Scientist: The target is a HAD family hydrolase from Clostridium.

Target sequence: MSKYKYIIFDIDCTLLNTEGMNIRSLMRIVKEELGIEKSYEELVTYMAFPGRITLKKLGIENINEVYPRWVSYVNEDKTGAVPYEGMKEVLDKLQEKGYILAVASSKTKYQYDIDMVNNNFHTYMKINVLMEDVKNHKPHPEPLEKAISLLEAELDKCLYIGDTKADYLCAKAAGVDFALALWGNKNKEGIHADYELEKPMMLLDILI

Starting minibinder: MEKLSLKEKKELIKKQLAEKFEEYKKEVREGKKTADEIREELYKIQKEYRKFGNRIAINLVVFEKVQEIEALQ

Predicted starting complex, target first:
């Protein structure tokens, strides 16, 4: 058993692969707004940018009208968010070993109910800190500080798992150890994680 | 002999951090260090200073300094 007791996860590109629903929805938007068909492969590199910046880079000028439509398409995508390979097994094993699992995420409650509940991942989580639960968002430490408070957790027994620089900065600002989920995002620039994990099952290597 | 109270230790730490932070800003502006390098130094300071009590207050001070350094680049 590791020193940790509380394992706190981001959702997007950490627990669940949200790339497909975002890109498929963006393909619809590009066809509607620009009259051209761009492939999945052409659009996937844009996922490195915030959504509004992506639309601007694609030459879409009516961003305030288009961006909500893209979000709506994401929320209705038939395939949706899917678990990363091995993630369910990791969650099962961590729960079996007595770890307390939680979420700190920028998802709204509505998005959580679509993505997490549809995949039955909500049943593992003791608490969730979502967009509506905080005033300040990642990289601000509030989401993790709120999660720690709700868990009544000892700070040095918490580990945060995420895939972005914002997740890393949030963890460091809260004083929480951070594991980088490279399976969701290979970009390590400016990230000095306590652990770098190539796949979900590697969590068991540091926790078990 | 004068022993520093917890309040006095906190004020001394704040003053020392403020002085060091002005030097950090100069180093970034002059291109001698990156914002990334200074940010990591600030997290080391945060960890050391958490031992002196109010963890949330120290975290917030360090977060604000990190945001300021990032804005220089």
């Amino acid at each position: 058993m590791s020193k940790y007791k509380y394992i706190i996860f981001d959702i997007d590109c950490t627990l669940l692969n949200t790339e497909g629903m975002n890109i498929r929805s963006l393909m619809r938007i590009v066809k509607e707004e620009l009259g051209i068909e761009k492939s999945y492969e052409e659009l996937v590199t844009y996922m490195a940018f915030p959504g509004r910046i992506t639309l601007k880079k694609l030459g879409i000028e009516n961003i305030n009208e288009v961006y909500p439509r893209w979000v709506s398409y994401v929320n209705e995508d038939k395939t949706g968010a899917v678990p990363y390979e091995g993630m369910k097994e990791v969650l099962d094993k961590l729960q079996e070993k007595g770890y307390i699992l939680a979420v700190a995420s920028s998802k709204t409650k509505y998005q959580y109910d679509i993505d997490m509940v549809n995949n039955n991942f909500h049943t593992y989580m003791k608490i969730n800190v979502l967009m509506e639960d905080v005033k300040n968002h990642k990289p601000h430490p509030e989401p993790l500080e709120k999660a720690i408070s709700l868990l009544e957790a000892e700070l040095d027994k918490c580990l945060y798992i995420g895939d972005t620089k914002a997740d890393y900065l949030c963890a460091k600002a809260a004083g929480v150890d951070f594991a980088l989920a490279l399976w969701g995002n290979k970009n390590k620039e400016g990230i000095h994680a306590d652990y770098e994990l190539e796949k979900p099952m590697m969590l068991l290597d540091i926790l078990i | 002999m004068e022993k520093l109270s917890l309040k006095e230790k906190k004020e001394l730490i704040k003053k020392q951090l403020a002085e060091k932070f002005e030097e950090y800003k100069k180093e970034v502006r002059e291109g001698k260090k990156t914002a990334d390098e200074i940010r990591e130094e600030l997290y080391k300071i945060q960890k050391e200073y958490r031992k002196f009590g109010n963890r949330i207050a120290i975290n917030l001070v360090v977060f604000e300094k990190v945001q300021e350094i990032e804005a220089l680049q």

All structures and binding outcomes here are computed, and none is measured.

The first mutant is p.Asp36Glu. On the binder's helix 2, Asp36 hydrogen-bonds to target His192 and rests against it. Does the replacement sacrifice binding strength?

Colleague: No, predicted strength is about the same, and the starting design remains our template. Glu36 keeps the hydrogen bond but not the packing, with small contact shifts elsewhere. Either acid apparently reaches the histidine.

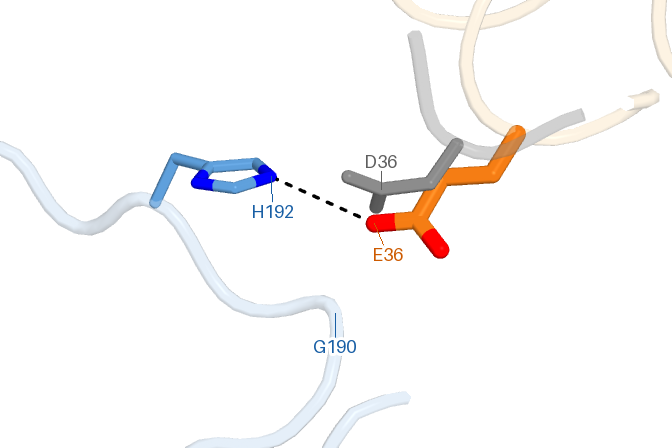
The p.Asp36Glu site, with the old side chain gray, the new one orange, and target Gly190 and His192 blue. Each close-up shows one of several predicted models, with close polar atoms joined by dashes; the text follows the consensus of the predictions, so the two can differ.

Scientist: Binder Gln46, on helix 2, hydrogen-bonds to the backbone of target Lys172 and Ala173. What is predicted for complex formation with p.Gln46Tyr?

Colleague: It is strongly disfavoured, so Gln46 stays. No reliable bound arrangement emerges. A bulky ring probably cannot reproduce the amide's close approach to that backbone.

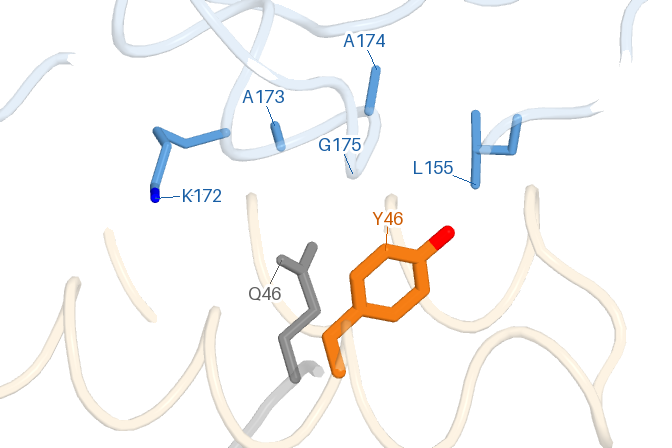
The p.Gln46Tyr site beside target Leu155, Lys172, Ala173 and Ala174.

Scientist: On helix 3, binder Phe63 nestles against target Pro139, His140, Pro141 and Ala173. What would you expect p.Phe63Met to do to binding?

Colleague: I expect it to weaken greatly, and the template stands. The mutant cannot be placed with confidence. Methionine is also hydrophobic, so this patch seems to need the broad, rigid face of a ring.

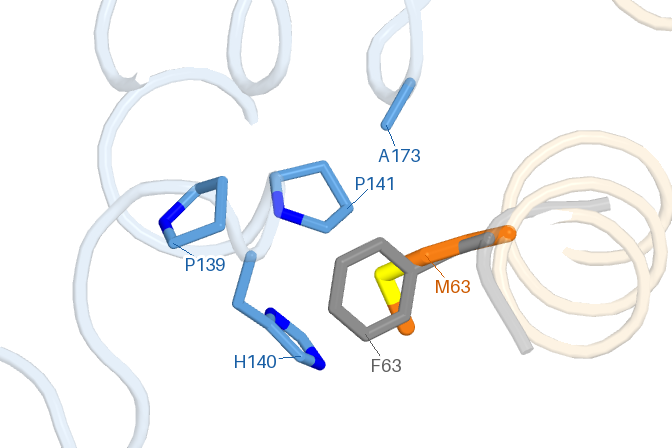
The p.Phe63Met site among target Pro139, His140, Pro141 and Ala173.

Scientist: Binder Glu40, on helix 2, hydrogen-bonds to target Tyr168 and touches His192, while binder Ile56, on helix 3, grazes target Glu145. Would p.Glu40His + p.Ile56Arg be worth keeping?

Colleague: No, predicted binding declines sharply, with no dependable docking. Histidine may miss the hydrogen bond, or arginine may fit poorly despite the nearby acid. The two effects cannot be separated.

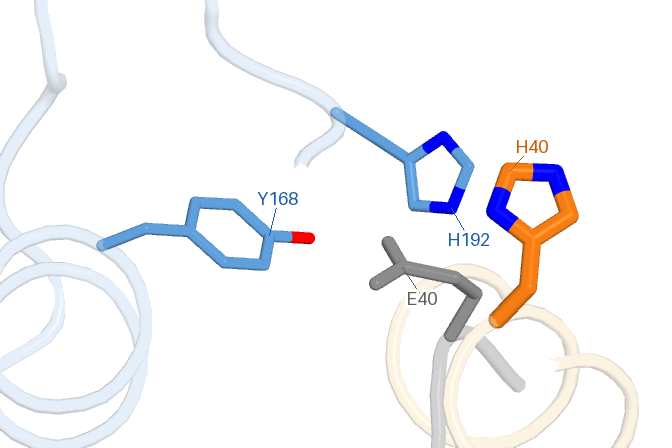
The p.Glu40His site with target Tyr168 and His192.

Scientist: On helix 2, binder Arg39 touches target Leu169, hydrogen-bonds to the Gly190 backbone and lies near the similarly charged Lys165. Binder Tyr43 leans on target Lys172. Does p.Arg39Ala + p.Tyr43Arg sacrifice strength?

Colleague: Yes, a great deal in the prediction, so neither is kept. The binding mode becomes uncertain. Alanine cannot reach as far, and arginine at 43 may repel the target's lysine; either could be responsible.

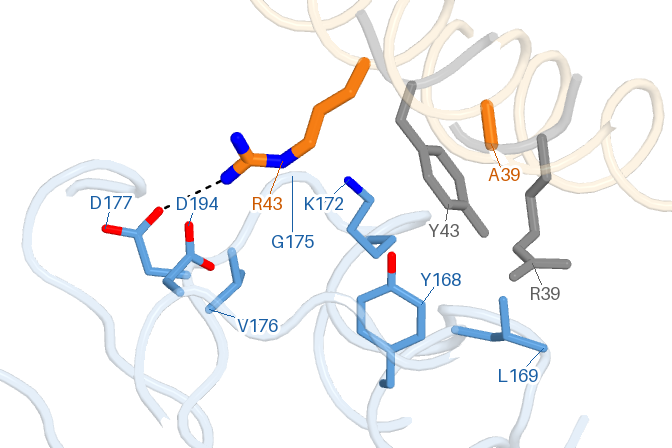
The p.Arg39Ala + p.Tyr43Arg sites near target Tyr168, Leu169 and Lys172.

Scientist: Binder Leu12 and Val28, on helix 1, make no lasting contact with the target. Predict the effect of p.Leu12Tyr + p.Val28Tyr on complex formation.

Colleague: It is predicted to be favoured, and this mutant becomes the template. Neither tyrosine steadily touches the target. Elsewhere, binder Ile56 settles against target Glu145 and binder Glu70 gains a salt bridge to target Lys165, while binder Arg39 leaves target Leu169. The helices may shift subtly, but the contacts do not show how either tyrosine helps.

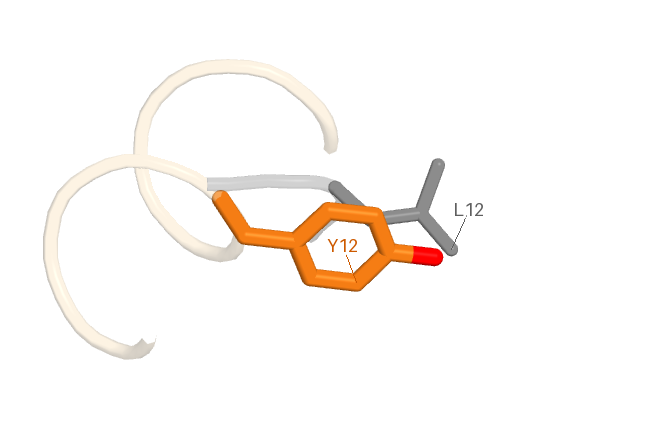
The p.Leu12Tyr site, with no target residue close enough to draw.

Scientist: Binder Gln67, on helix 3, only brushes target Pro139. What would you expect from p.Gln67Met, if anything?

Colleague: Stronger predicted binding, so it joins the template. Met67 now lies against that proline. A flexible, nonpolar side chain probably suits the ring's carbon surface better than a polar amide does.

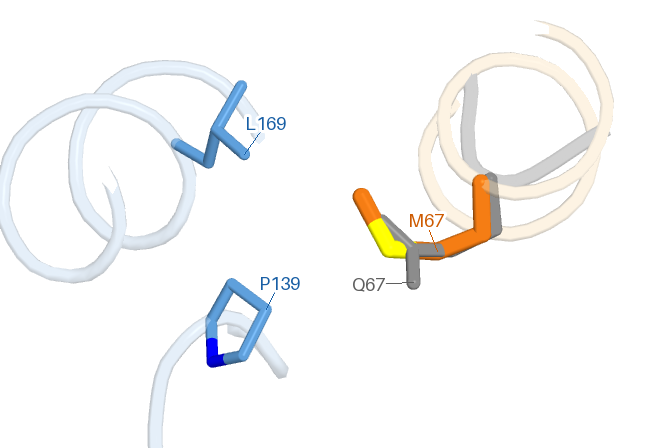
The p.Gln67Met site with target Pro139 and Leu169.

Scientist: Binder Tyr43 and Ile56 rest on target Lys172 and Glu145, respectively. Would p.Tyr43Phe + p.Ile56Leu be worth adopting?

Colleague: Not especially; modelled binding barely changes, and the template stays. Both new residues keep those contacts. This suggests that the ring at 43 matters more than its hydroxyl, and that 56 accepts a similarly sized aliphatic residue.

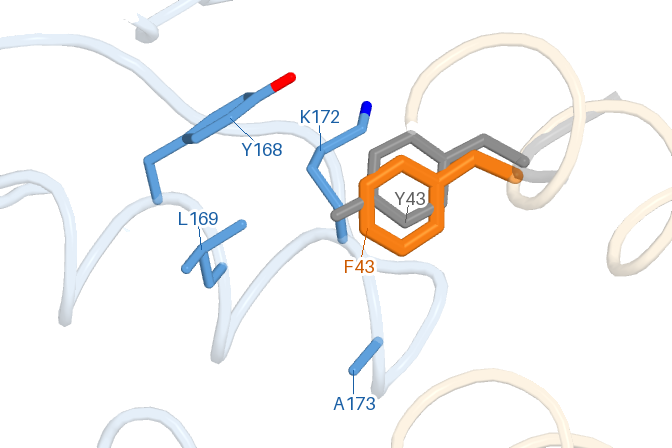
The p.Tyr43Phe site near target Tyr168, Leu169, Lys172 and Ala173.

Scientist: Next is p.Tyr43Phe + p.Glu70Val, altering the ring on target Lys172 and the helix 3 acid paired with target Lys165. Is strength sacrificed?

Colleague: Yes, the predicted loss is large, and the pair is dropped. No trustworthy complex emerges. Since Phe43 is tolerated in the previous mutant, suspicion falls on Val70, which cannot form a salt bridge, though it is not tested alone.

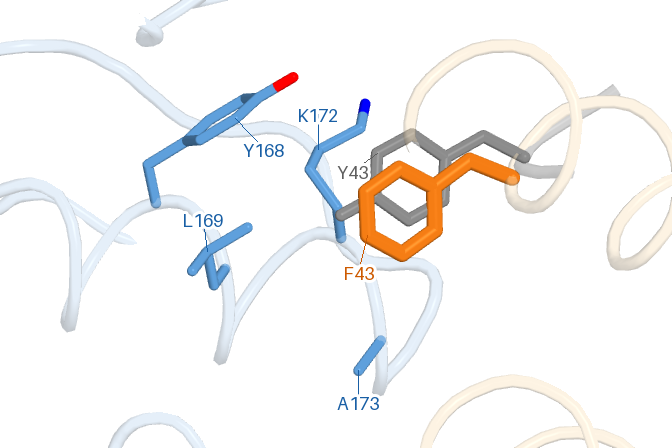
The p.Tyr43Phe site in this pair, facing target Tyr168, Leu169, Lys172 and Ala173.

Scientist: In the template, binder Arg39 sits near target Lys165, and binder Glu40 hydrogen-bonds to target Tyr168. How should p.Arg39Lys + p.Glu40Phe affect complex formation?

Colleague: It is predicted to be favoured, and both enter the template. Lys39 still sits near a like charge, while Phe40 gives up the hydrogen bond and lies against target His192. Contact between the rings plausibly outweighs the lost bond, but neither replacement can take sole credit.

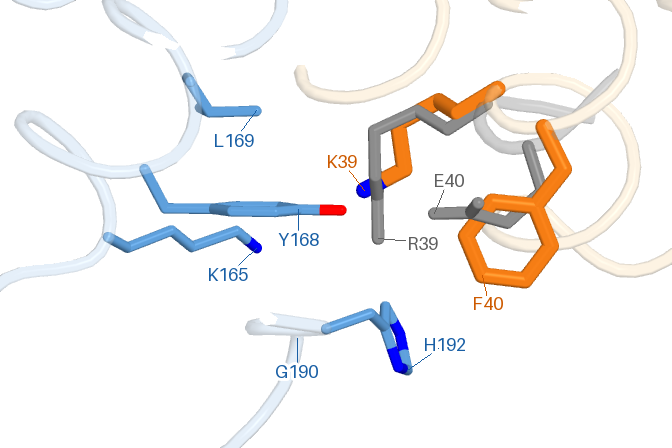
The p.Arg39Lys + p.Glu40Phe sites with target Lys165, Tyr168 and His192.

Scientist: Binder Phe40 now meets target His192, and binder Phe63 covers the target's Pro139 to Pro141 loop and Ala173. What do you expect of p.Phe40His + p.Phe63Ser?

Colleague: Much weaker predicted binding, so both phenylalanines stay. The binder's placement becomes unreliable. Small, polar serine probably leaves the proline patch uncovered, consistent with the methionine result at 63, although His40 may contribute.

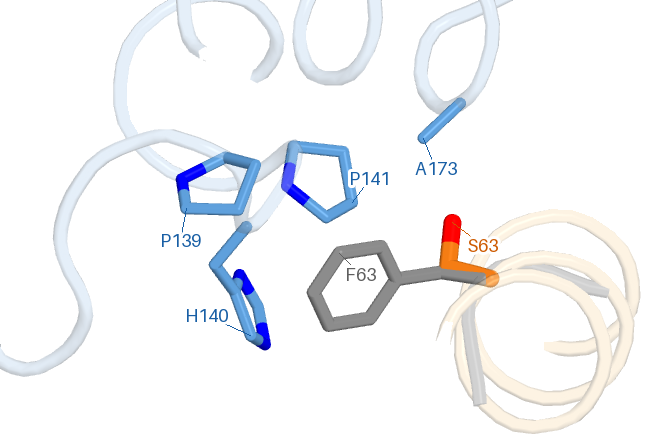
The p.Phe63Ser site, overlaid on the template's pose, with target Pro139, His140, Pro141 and Ala173.

Scientist: Binder Lys39 neighbours target Lys165, and binder Arg55, on helix 3, rests on target Leu155. Would p.Lys39Leu + p.Arg55Ile be worth keeping?

Colleague: No, computed binding declines steeply. Leu39 has no persistent contact, and Ile55 hardly reaches target Leu155. Binder Met67 and Glu70 also lose their packing against target Pro139 and Leu169, respectively. Shorter side chains may unsettle the interface more than any relief from charge repulsion helps it.

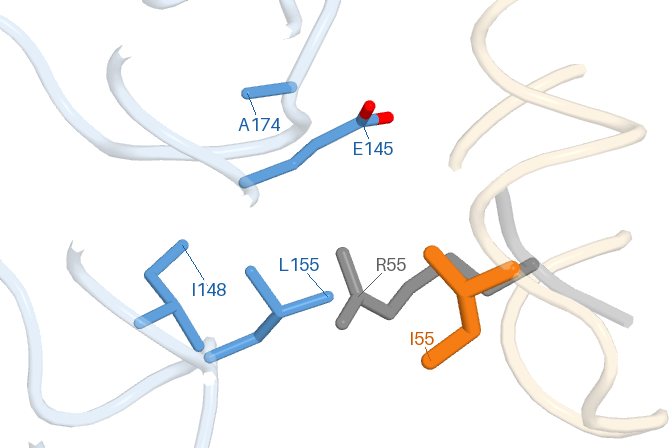
The p.Arg55Ile site near target Glu145, Ile148, Leu155 and Ala174.

Scientist: Binder Asp36 still bonds to and touches target His192, and binder Ile56 contacts target Glu145. Does p.Asp36Glu + p.Ile56Phe cost binding strength?

Colleague: Yes, predicted strength falls, though less severely, and the template is unchanged. Glu36 keeps both interactions, but Phe56 finds no stable contact. Binder Arg55 leaves target Leu155, and binder Glu70 leaves target Leu169. Because Glu36 alone is neutral in the starting design, a poorly fitting ring at 56 is the likelier cause.

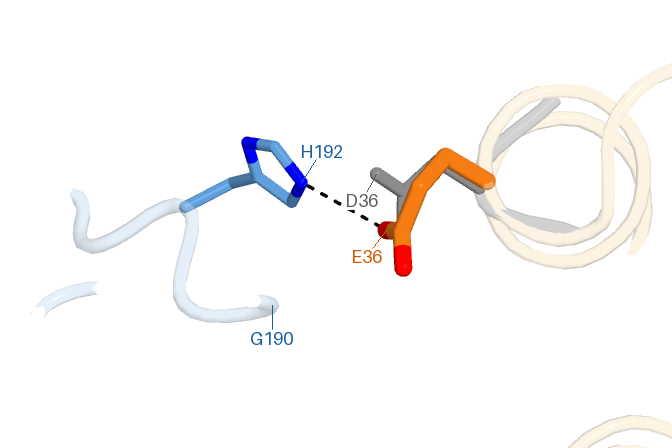
The p.Asp36Glu site beside target Gly190 and His192.

Scientist: Binder Tyr43 lies on target Lys172, and binder Leu60, on helix 3, on target His140. Predict complex formation for p.Tyr43Asn + p.Leu60Ile.

Colleague: It is predicted to be heavily disfavoured, so neither carries forward. There is no convincing bound structure. Asparagine lacks the ring that tyrosine and phenylalanine share, and isoleucine's branching near the backbone could also disturb the fit.

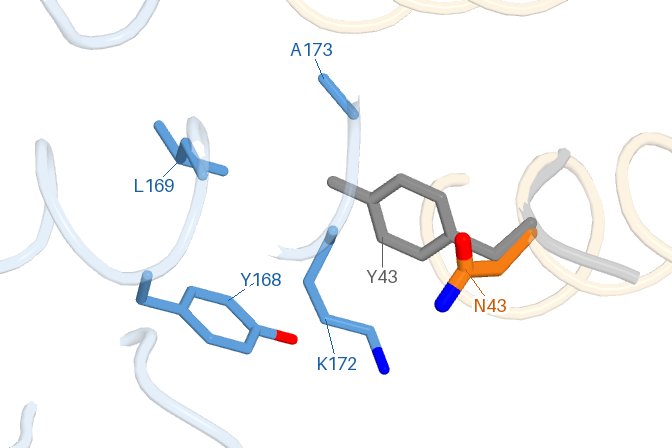
The p.Tyr43Asn site, overlaid on the template's pose, with target Tyr168, Leu169, Lys172 and Ala173.

Scientist: On helix 3, binder Asn59 hydrogen-bonds to target Glu145 and touches Ala173 and Ala174. Binder Glu70 pairs with target Lys165 and touches Leu169. What would p.Asn59Leu + p.Glu70Lys do to binding?

Colleague: It is expected to weaken it greatly, so the template holds. Without a reliable complex, I can only infer that leucine forfeits the hydrogen bond and lysine turns attraction into repulsion.

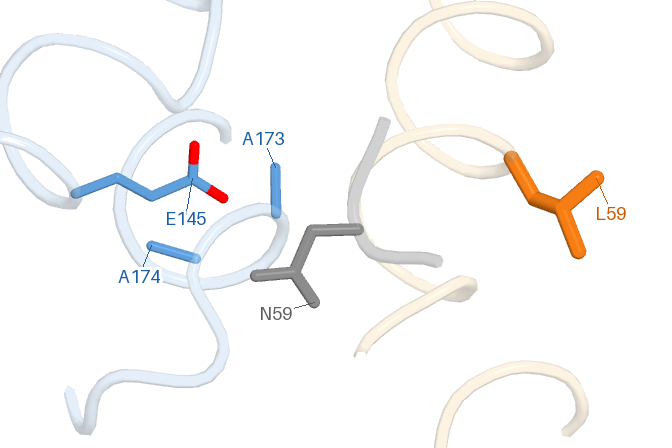
The p.Asn59Leu site, overlaid on the template's pose, with target Glu145, Ala173 and Ala174.

Scientist: Which design comes out best overall?

Colleague: The one carrying p.Leu12Tyr + p.Val28Tyr + p.Arg39Lys + p.Glu40Phe + p.Gln67Met. It is predicted to bind far better than the start, with a confidently modelled interface.

Final sequence: MEKLSLKEKKEYIKKQLAEKFEEYKKEYREGKKTADEIKFELYKIQKEYRKFGNRIAINLVVFEKVMEIEALQ

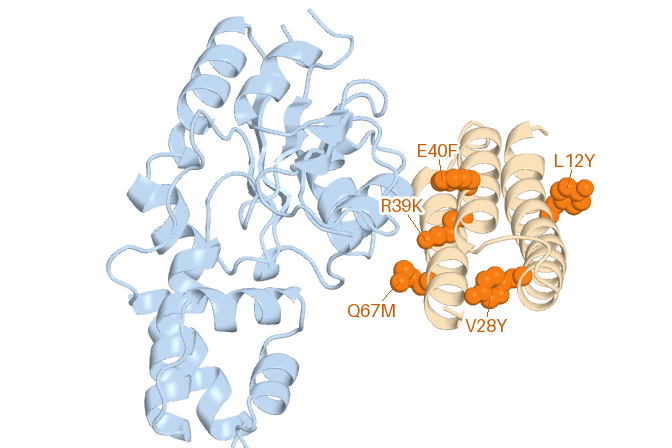
The final complex, with the target pale blue, the binder pale orange and the changed side chains as orange spheres.

Scientist: What does this target want from a binder?

Colleague: On binder helix 3, the predictions favour hydrophobic cover for the target's Pro139 to Pro141 loop: a ring at 63, flanked by Leu60 and Met67. They also favour a medium aliphatic residue at 56 and the amide of Asn59 against target Glu145, the long Arg55 on target Leu155, and an acid at 70 opposite target Lys165.

On helix 2, they favour an acid at 36 and phenylalanine at 40 beside target His192, an aromatic ring at 43 on target Lys172, and glutamine at 46 for the target's backbone. Binder Arg50, never varied, touches target Leu155 and forms a salt bridge with Asp156. Phe40 is supported only together with Lys39, and the helix 1 tyrosines only as a pair.

The clearest things to avoid are tyrosine at 46 and losing the ring at 63. With less certainty, since the replacements come in pairs, the predictions also disfavour losing the ring at 43 or the acid at 70, histidine at 40, and large side chains at 56.